User: The target is a YopX domain-containing protein from Kurthia: MFKIEFIEEGISIRKIILKNLKTCTEEICFDHTMLLSFRNFRFMEIGETYCCKLFLSGKVTADGETYRFNRYVSIGTQHFCEIVNFKGDIYYIEDFHMKNHCKFIRFHVERKDLIQVGEIIHPILSE

The starting design is a 70-residue minibinder: MNKLEDIRYSYEFNERWFLRRLRRRLEEISSSSSSSSSSEALEDLRRMVIRFAIKMIIHFIIALIKILAQ

Modelled complex:
């Protein structure tokens, strides 16, 4: 569950600041659903709370932050690895980064993107 | 955030996942033994590519209009 603290409208994207209500982590992420589909994240309002899923773009590196592998999951028609940091924050990365035997991954985060808010899945992942 | 970075981020994310879906569809088609099923699947693939291309062009035009209106 995340509280929406801030929304900054851009040209093609929105910058969203979320607060994870369980871990108190503040997340800076991006919403790029606005121009693509009627099924978008426009319904989000500042001060409201939602079940959000955050995708991490980045690279597996030796000096990356450590995450624990939790499970493989499907979101829409795409497959992801669900990973968890030491605080309990849950994130999603592309499934090819992990193998079945690995319990941990070192990952350098370059960007965070909203891929699901409540029951609405990012259109590019559902099609 | 730079206006060009804004547009690039949106394109990069959507292109990445579209190409993954495209690759999976091509693999499904190449593994099919039925020629009639393959022909229909190729036509569906063509429509998918055209639809995505049109969406990206419209997205670019809207983004340009927003930049020019500033």
């Amino acid at each position: 569950m995340f509280k929406i603290e801030f929304i900054e409208e851009g040209i093609s994207i929105r910058k969203i600041i979320l607060k994870n209500l369980k871990t108190c982590t503040e997340e800076i992420c991006f919403d790029h659903t606005m121009l693509l589909s009627f099924r978008n994240f426009r319904f989000m309002e500042i001060g409201e709370t939602y079940c959000c899923k955050l995708f991490l773009s980045g690279k597996v590196t030796a000096d990356g932050e450590t995450y624990r592998f939790n499970r493989y999951v499907s979101i829409g028609t795409q497959h992801f690895c669900e990973i968890v940091n030491f605080k309990g924050d849950i994130y999603y990365i592309e499934d090819f980064h992990m193998k079945n035997h690995c319990k941990f991954i070192r990952f350098h985060v370059e960007r965070k993107d909203l891929i699901q808010v409540g029951e609405i899945i990012h259109p590019i992942l559902s099609e | 955030m730079n206006k060009l970075e804004d547009i690039r981020y949106s394109y990069e994310f959507n292109e990445r996942w579209f190409l993954r879906r495209l690759r999976r569809r091509l693999e499904e088609i190449s593994s099919s033994s039925s020629s009639s099923s393959s022909s229909e699947a190729l036509e569906d693939l063509r429509r998918m590519v055209i639809r995505f291309a049109i969406k990206m062009i419209i997205h670019f035009i809207i983004a340009l209009i927003k930049i020019l209106a500033q």

How does it sit?

Model: It uses two helices. On the first, Phe13 and Trp17 meet a largely hydrophobic patch including the target's Phe55, Phe80 and Ile124, flanked by arginines that pair with target glutamates. Binder Asp6 hydrogen-bonds to the target's Ile11–Ile13 loop, which the second helix also reaches through His59 and Lys66. All structures and binding effects here are computed, and none has been tested experimentally.

User: If R24Q+I62R were the only difference from the start, would binding remain the same?

Model: Yes, it is predicted to stay about level. Gln24 keeps the arginine's hydrogen bond to target Gln78 but loses the one to Thr77's backbone. Arg62 touches target Leu35, as isoleucine does, and adds a bond to its backbone. The starting design remains the current lead.

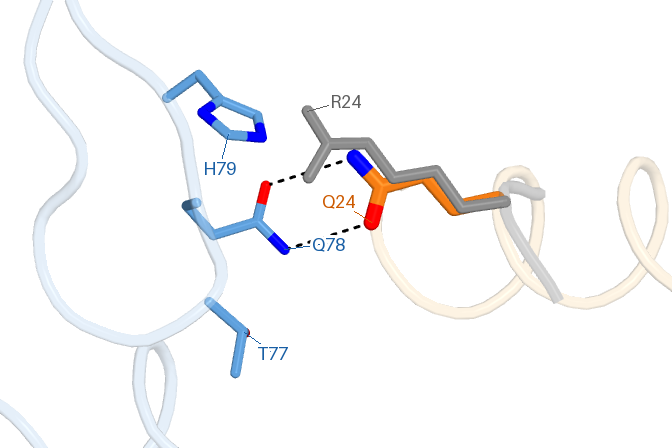
R24Q beside target Thr77, Gln78 and His79, with the old side chain gray, the new one orange and target residues blue. Throughout, dashed lines are the polar contacts of just the one model drawn; a bond that most other predictions lack is treated as absent in the text.

User: Is complex formation favoured or disfavoured by W17M?

Model: Neither, by prediction, so it is not kept. Methionine gives up tryptophan's contact with target Glu94 but still reaches Phe55, Phe80, Ile124 and Leu125. A flexible hydrophobic chain apparently serves this patch about as well as the rings.

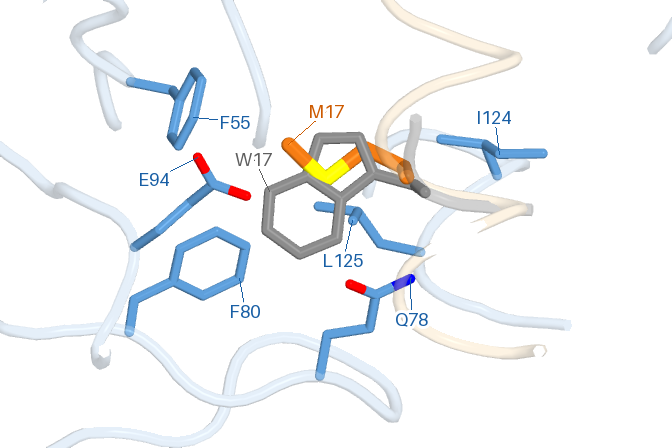
W17M among target Phe55, Phe80, Ile124 and Leu125.

User: What does R21E+K55R do to binding?

Model: Nothing notable in the model, and the lead stands. Position 21 trades its salt bridge with target Glu127 for a hydrogen bond to Gln78. Arg55 preserves lysine's bridge to Glu127 and binder Arg51 adds another, which may compensate.

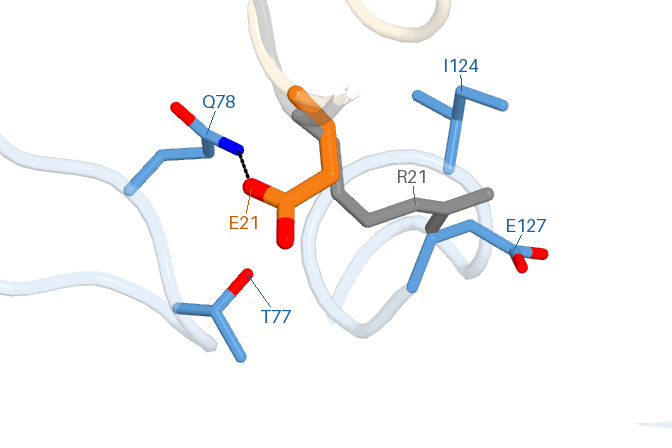
R21E near target Gln78 and Glu127.

User: Would binding stay the same with R21I+F52N?

Model: Yes, roughly, the prediction says, and neither is adopted. Ile21 lies against target Gln78 and Glu127 without arginine's polar bonds, while Asn52 loses phenylalanine's contact with target Ile124. Both interactions seem dispensable in this design.

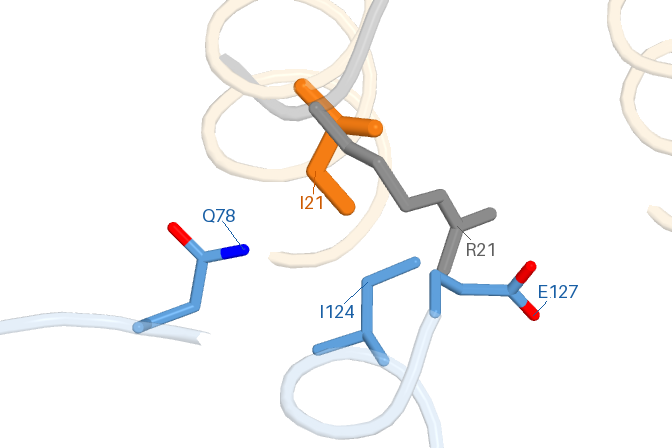
R21I near target Gln78, Ile124 and Glu127.

User: Does R16K+F52N favour or disfavour the complex?

Model: Neither; predicted formation is essentially unaffected, so the lead is unchanged. Lysine retains the positive charge and the salt bridge to target Glu94. Asn52 again lets go of target Ile124 at no evident cost.

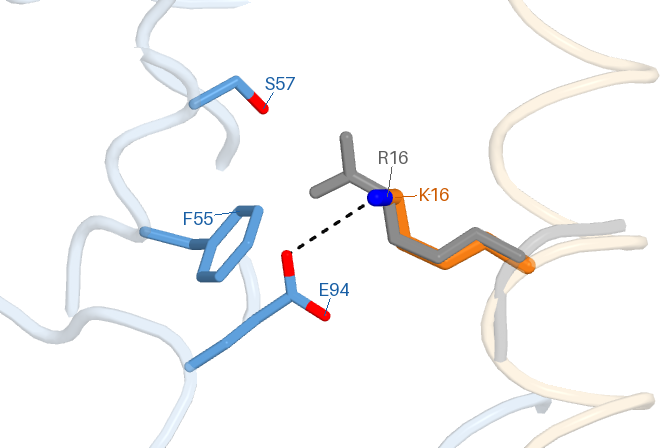
R16K with target Phe55, Ser57 and Glu94.

User: What does R24Q do alone?

Model: Modelled binding holds steady, and it is not kept this round. Glutamine still hydrogen-bonds to target Gln78, suggesting that arginine's charge and its bond to Thr77 add little.

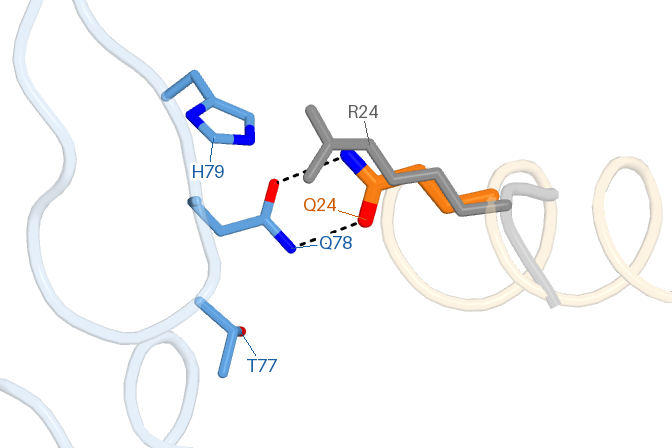
R24Q beside target Thr77, Gln78 and His79.

User: With W17L+R24Q, would binding remain the same?

Model: Yes, it is expected to be similar, leaving the lead in place. The smaller Leu17 loses target Phe55 and Phe80 but holds Ile124 and Leu125 and gains His122, while Gln24 only grazes the target. Binder Arg16 now touches Phe55 and Asn14 engages target Leu36 and His122, perhaps making up the difference.

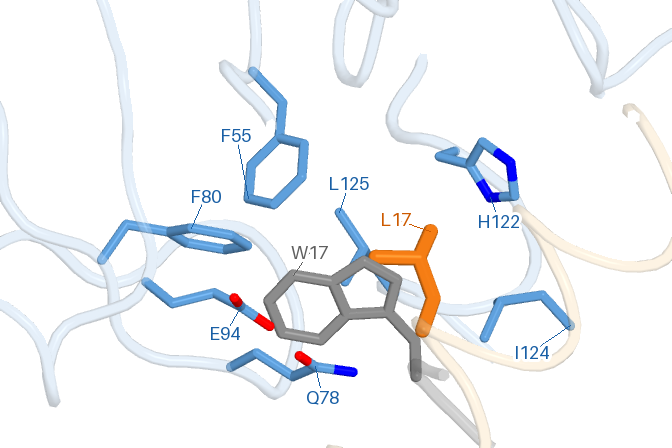
W17L among target Phe55, Phe80, His122, Ile124 and Leu125.

User: Is the complex favoured or disfavoured by R20L+K66F?

Model: Disfavoured in the prediction, so both are dropped. Leucine cannot make Arg20's salt bridge to target Glu94, and phenylalanine cannot make Lys66's hydrogen bond to the backbone of target Ile11. Either loss could matter, but the variant's placement is too uncertain to read new contacts.

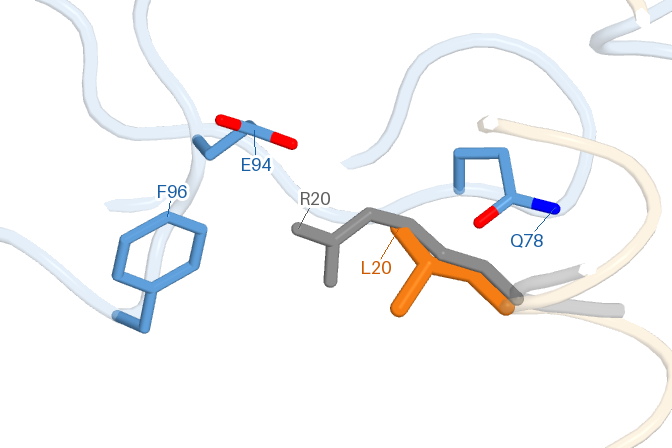
R20L near target Gln78, Glu94 and Phe96.

User: What does F18L+K66I do?

Model: It weakens predicted binding and is discarded. Phe18 only brushes target Ile124 in the lead, whereas Lys66 bonds to the target's loop through an amine that isoleucine lacks. That makes position 66 the likelier cause, though no reliable pose emerges.

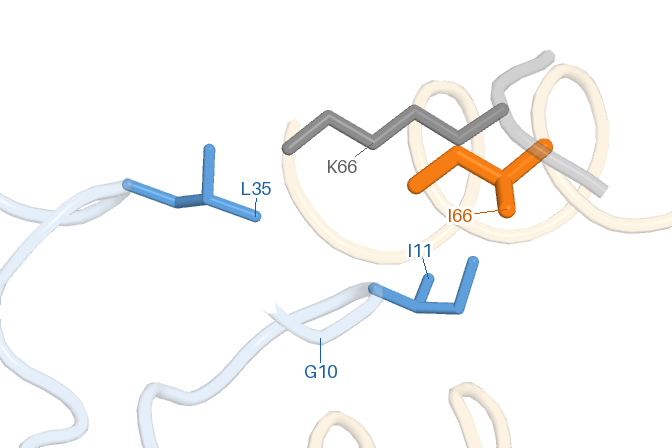
K66I laid onto the earlier design's pose, near target Gly10, Ile11 and Leu35.

User: Would A63G+K66F leave binding the same?

Model: No, it is predicted to decrease, again without a dependable pose, and the lead stays. Ala63 hardly meets target Ile11 and Ser12, but glycine can destabilise a helix. Replacing Lys66 is common to these three setbacks, which implicates its backbone bond, although it is never changed alone.

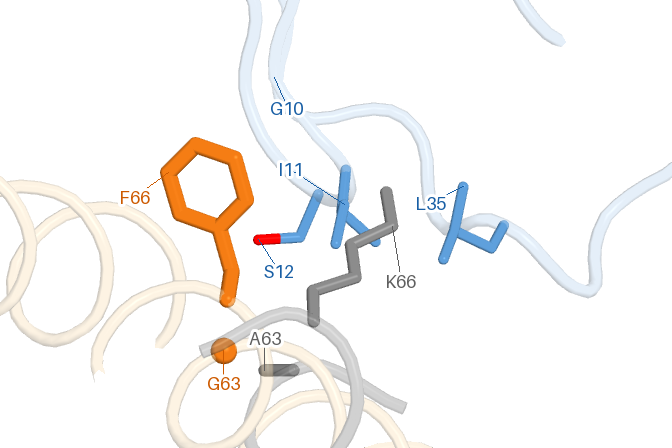
A63G+K66F near target Gly10, Ile11, Ser12 and Leu35.

User: Does R24Q+H59F favour or disfavour complex formation?

Model: It favours it in the model, and this becomes the current lead. Gln24 keeps the bond to target Gln78. Phe59 gives up histidine's hydrogen bond to target Ser12 but rests against Ser12, Leu35 and now Leu36, while binder Ser10 picks up a bond to Ser12. Since R24Q alone is neutral, the gain probably comes from a nonpolar ring suiting those leucines.

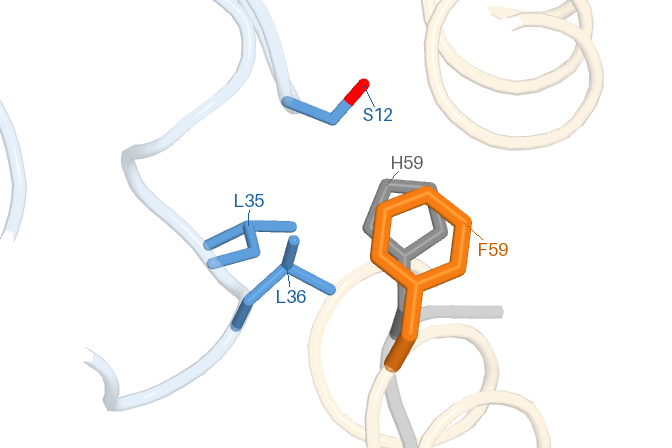
H59F against target Ser12, Leu35 and Leu36.

User: What does N14F+M48Y do to binding?

Model: It strengthens predicted binding, and both are carried forward. Asn14 touches target Leu36 and Ile124; Phe14 sets a larger, hydrophobic surface against Leu36 and His122. Met48 has no lasting target contact, whereas Tyr48 reaches target Glu127 and hydrogen-bonds to it. Either substitution, or both, could be responsible.

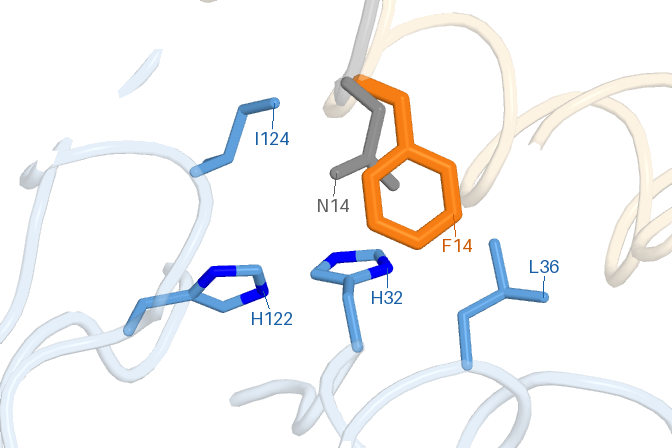
N14F among target His32, Leu36, His122 and Ile124.

User: If K3F+R21Y were the only difference from this lead, would binding remain the same?

Model: No, it is predicted to fall sharply, so the pair is rejected. Lys3 lies along target Ile11, and Arg21 touches target Thr77 and bonds to Glu127's backbone. Both aromatic replacements merely skim those sites. Rigid rings may fit poorly where flexible chains reach, but earlier Arg21 replacements are tolerated, so its lost bond is an incomplete explanation.

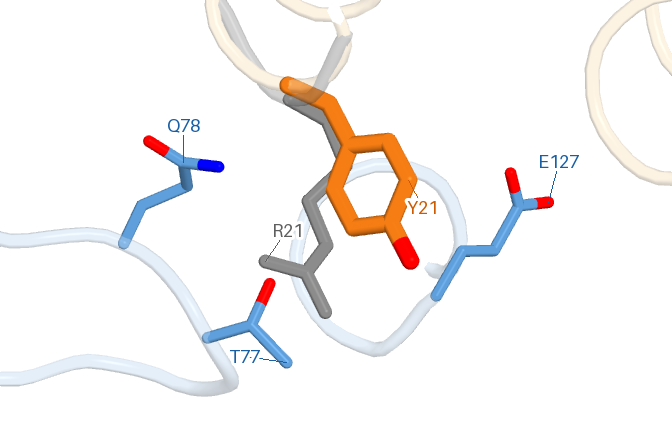
R21Y near target Thr77, Gln78 and Glu127.

User: Is the complex favoured or disfavoured by I7V?

Model: Neither, as modelled, and Ile7 stays. Valine is one carbon smaller but similarly branched, and it preserves the hydrophobic contact with target Ile11.

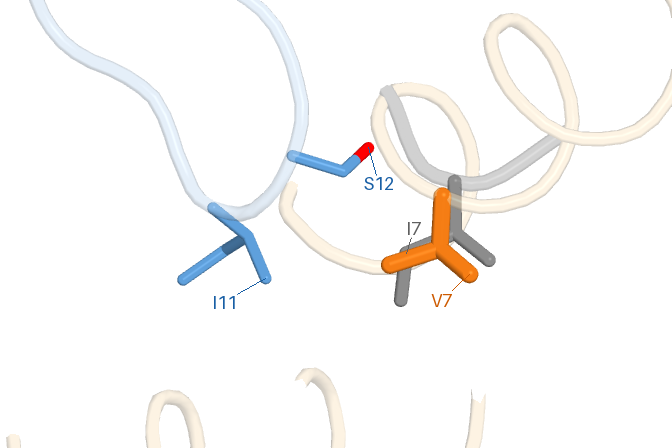
I7V beside target Ile11 and Ser12.

User: And what does I7L do?

Model: Nothing notable is predicted, so it is not adopted either. Leucine makes only glancing contact with target Ile11, suggesting that a close fit here is not critical. Elsewhere, binder Glu12 gains a salt bridge to target Arg111.

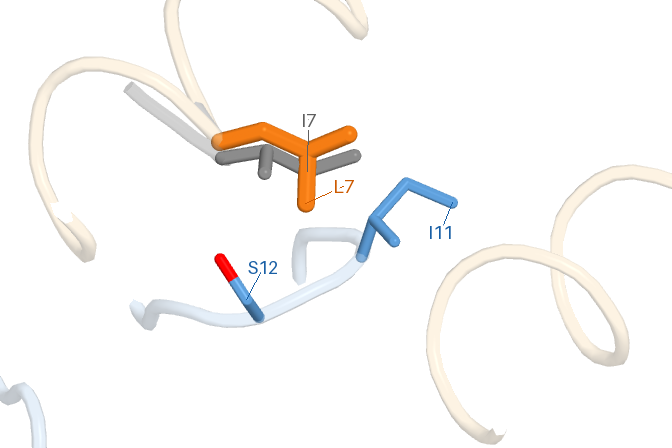
I7L beside target Ile11 and Ser12.

User: Would binding stay the same with F14Y+R21Q?

Model: No, it is expected to decrease, and the lead stands. Tyr14 keeps the ring's contacts with target Leu36 and His122, adds Ile124 and bonds to His32's backbone. Gln21 retains the bond to target Glu127's backbone and adds one to Thr77. These contacts do not explain the decline; burying a hydroxyl or removing a charge might.

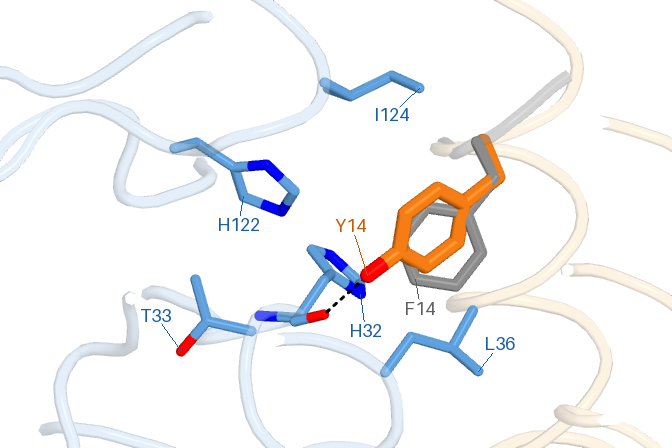
F14Y among target His32, Leu36, His122 and Ile124.

User: Does I62R on its own favour or disfavour the complex?

Model: It is predicted to favour it, and joins the current lead. Arginine's long chain maintains isoleucine's contact with target Leu35, while its polar tip bonds to that residue's backbone. Binder Tyr9 also gains bonds to target Arg111. The same substitution brings no gain alongside R24Q in the first round, so its value may depend on the residues introduced since, perhaps nearby Phe59.

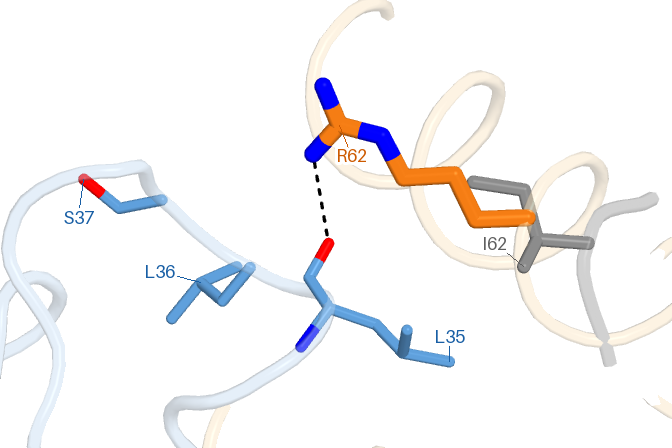
I62R beside target Leu35, Leu36 and Ser37.

User: What does D6Q+W17M do to binding?

Model: Computed binding holds steady, and neither is kept. Gln6 preserves aspartate's bonds to the backbone of target Ile11 and Ser12, though not Ile13, so the negative charge seems unnecessary. Met17 again covers most of tryptophan's hydrophobic patch.

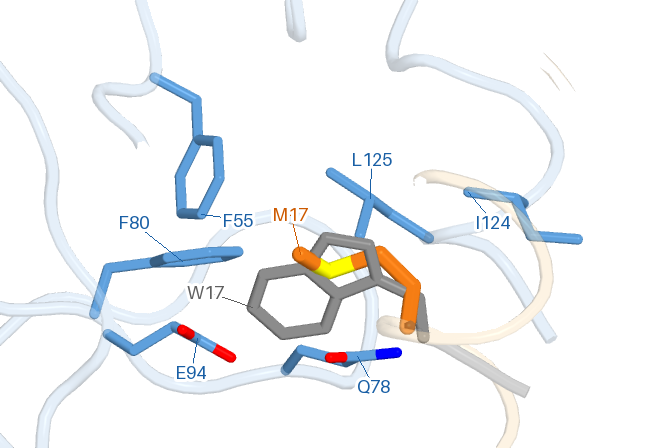
W17M among target Phe55, Phe80, Ile124 and Leu125.

User: With F59G as the only difference, would binding remain the same?

Model: No, a large drop is predicted, so Phe59 stays. The ring's contact with target Ser12 and Leu35 shrinks to a faint touch on Leu35, and binder Tyr9 loses its bonds to target Arg111. Glycine probably leaves a gap and may also loosen the helix.

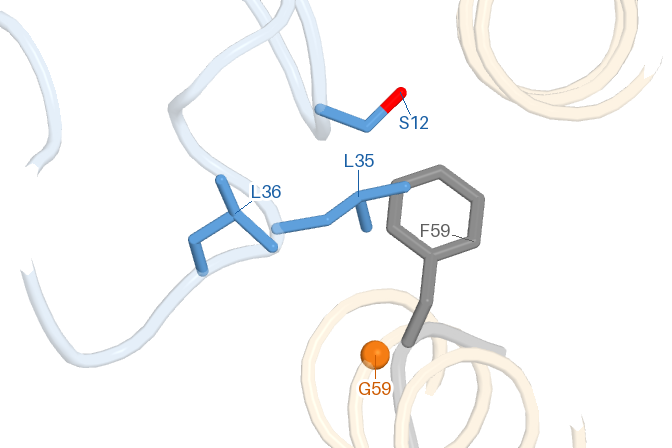
F59G near target Ser12, Leu35 and Leu36.

User: Which design is best overall, and what does this target want?

Model: The best carries N14F+R24Q+M48Y+H59F+I62R: MNKLEDIRYSYEFFERWFLRRLRQRLEEISSSSSSSSSSEALEDLRRYVIRFAIKMIIFFIRALIKILAQ

It is predicted to bind far better than the start, with a confidently modelled interface.

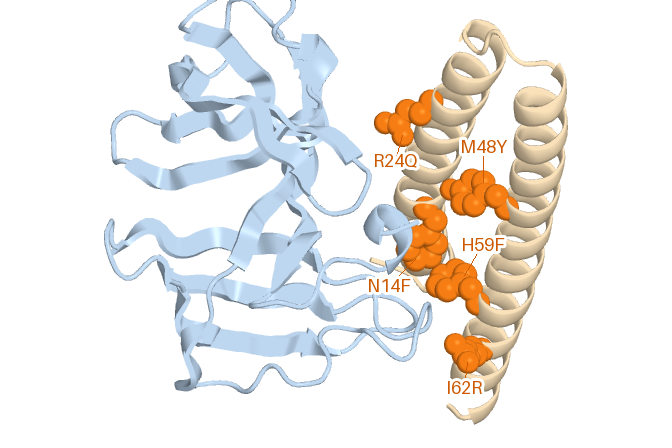
The final complex, with the target pale blue, the binder pale orange and side chains that differ from the start as orange spheres.

The predictions favour a hydrophobic centre with polar edges. The clearest preference is phenylalanine at binder position 59, against target Ser12 and Leu35. Phe13, never varied, and Phe14 cover the target's His32, His122 and Ile124. Position 17 accepts tryptophan, methionine or leucine against target Ile124 and Leu125. Phe14 and Tyr48, which reaches target Glu127, are supported only as a pair.

At the edges, the models favour long side chains that donate hydrogen bonds to the target's backbone: Arg62 to Leu35 and, less certainly, Lys66 to Ile11. Aspartate or glutamine at binder position 6 holds that same Ile11 loop, and arginine or lysine at 16 pairs with target Glu94. Positions 7, 24 and 52 tolerate the changes tried.

The predictions argue against glycine at 59 and, from paired substitutions only, against hydrophobic replacements for Lys66, aromatic rings together at 3 and 21, and Tyr14 combined with Gln21.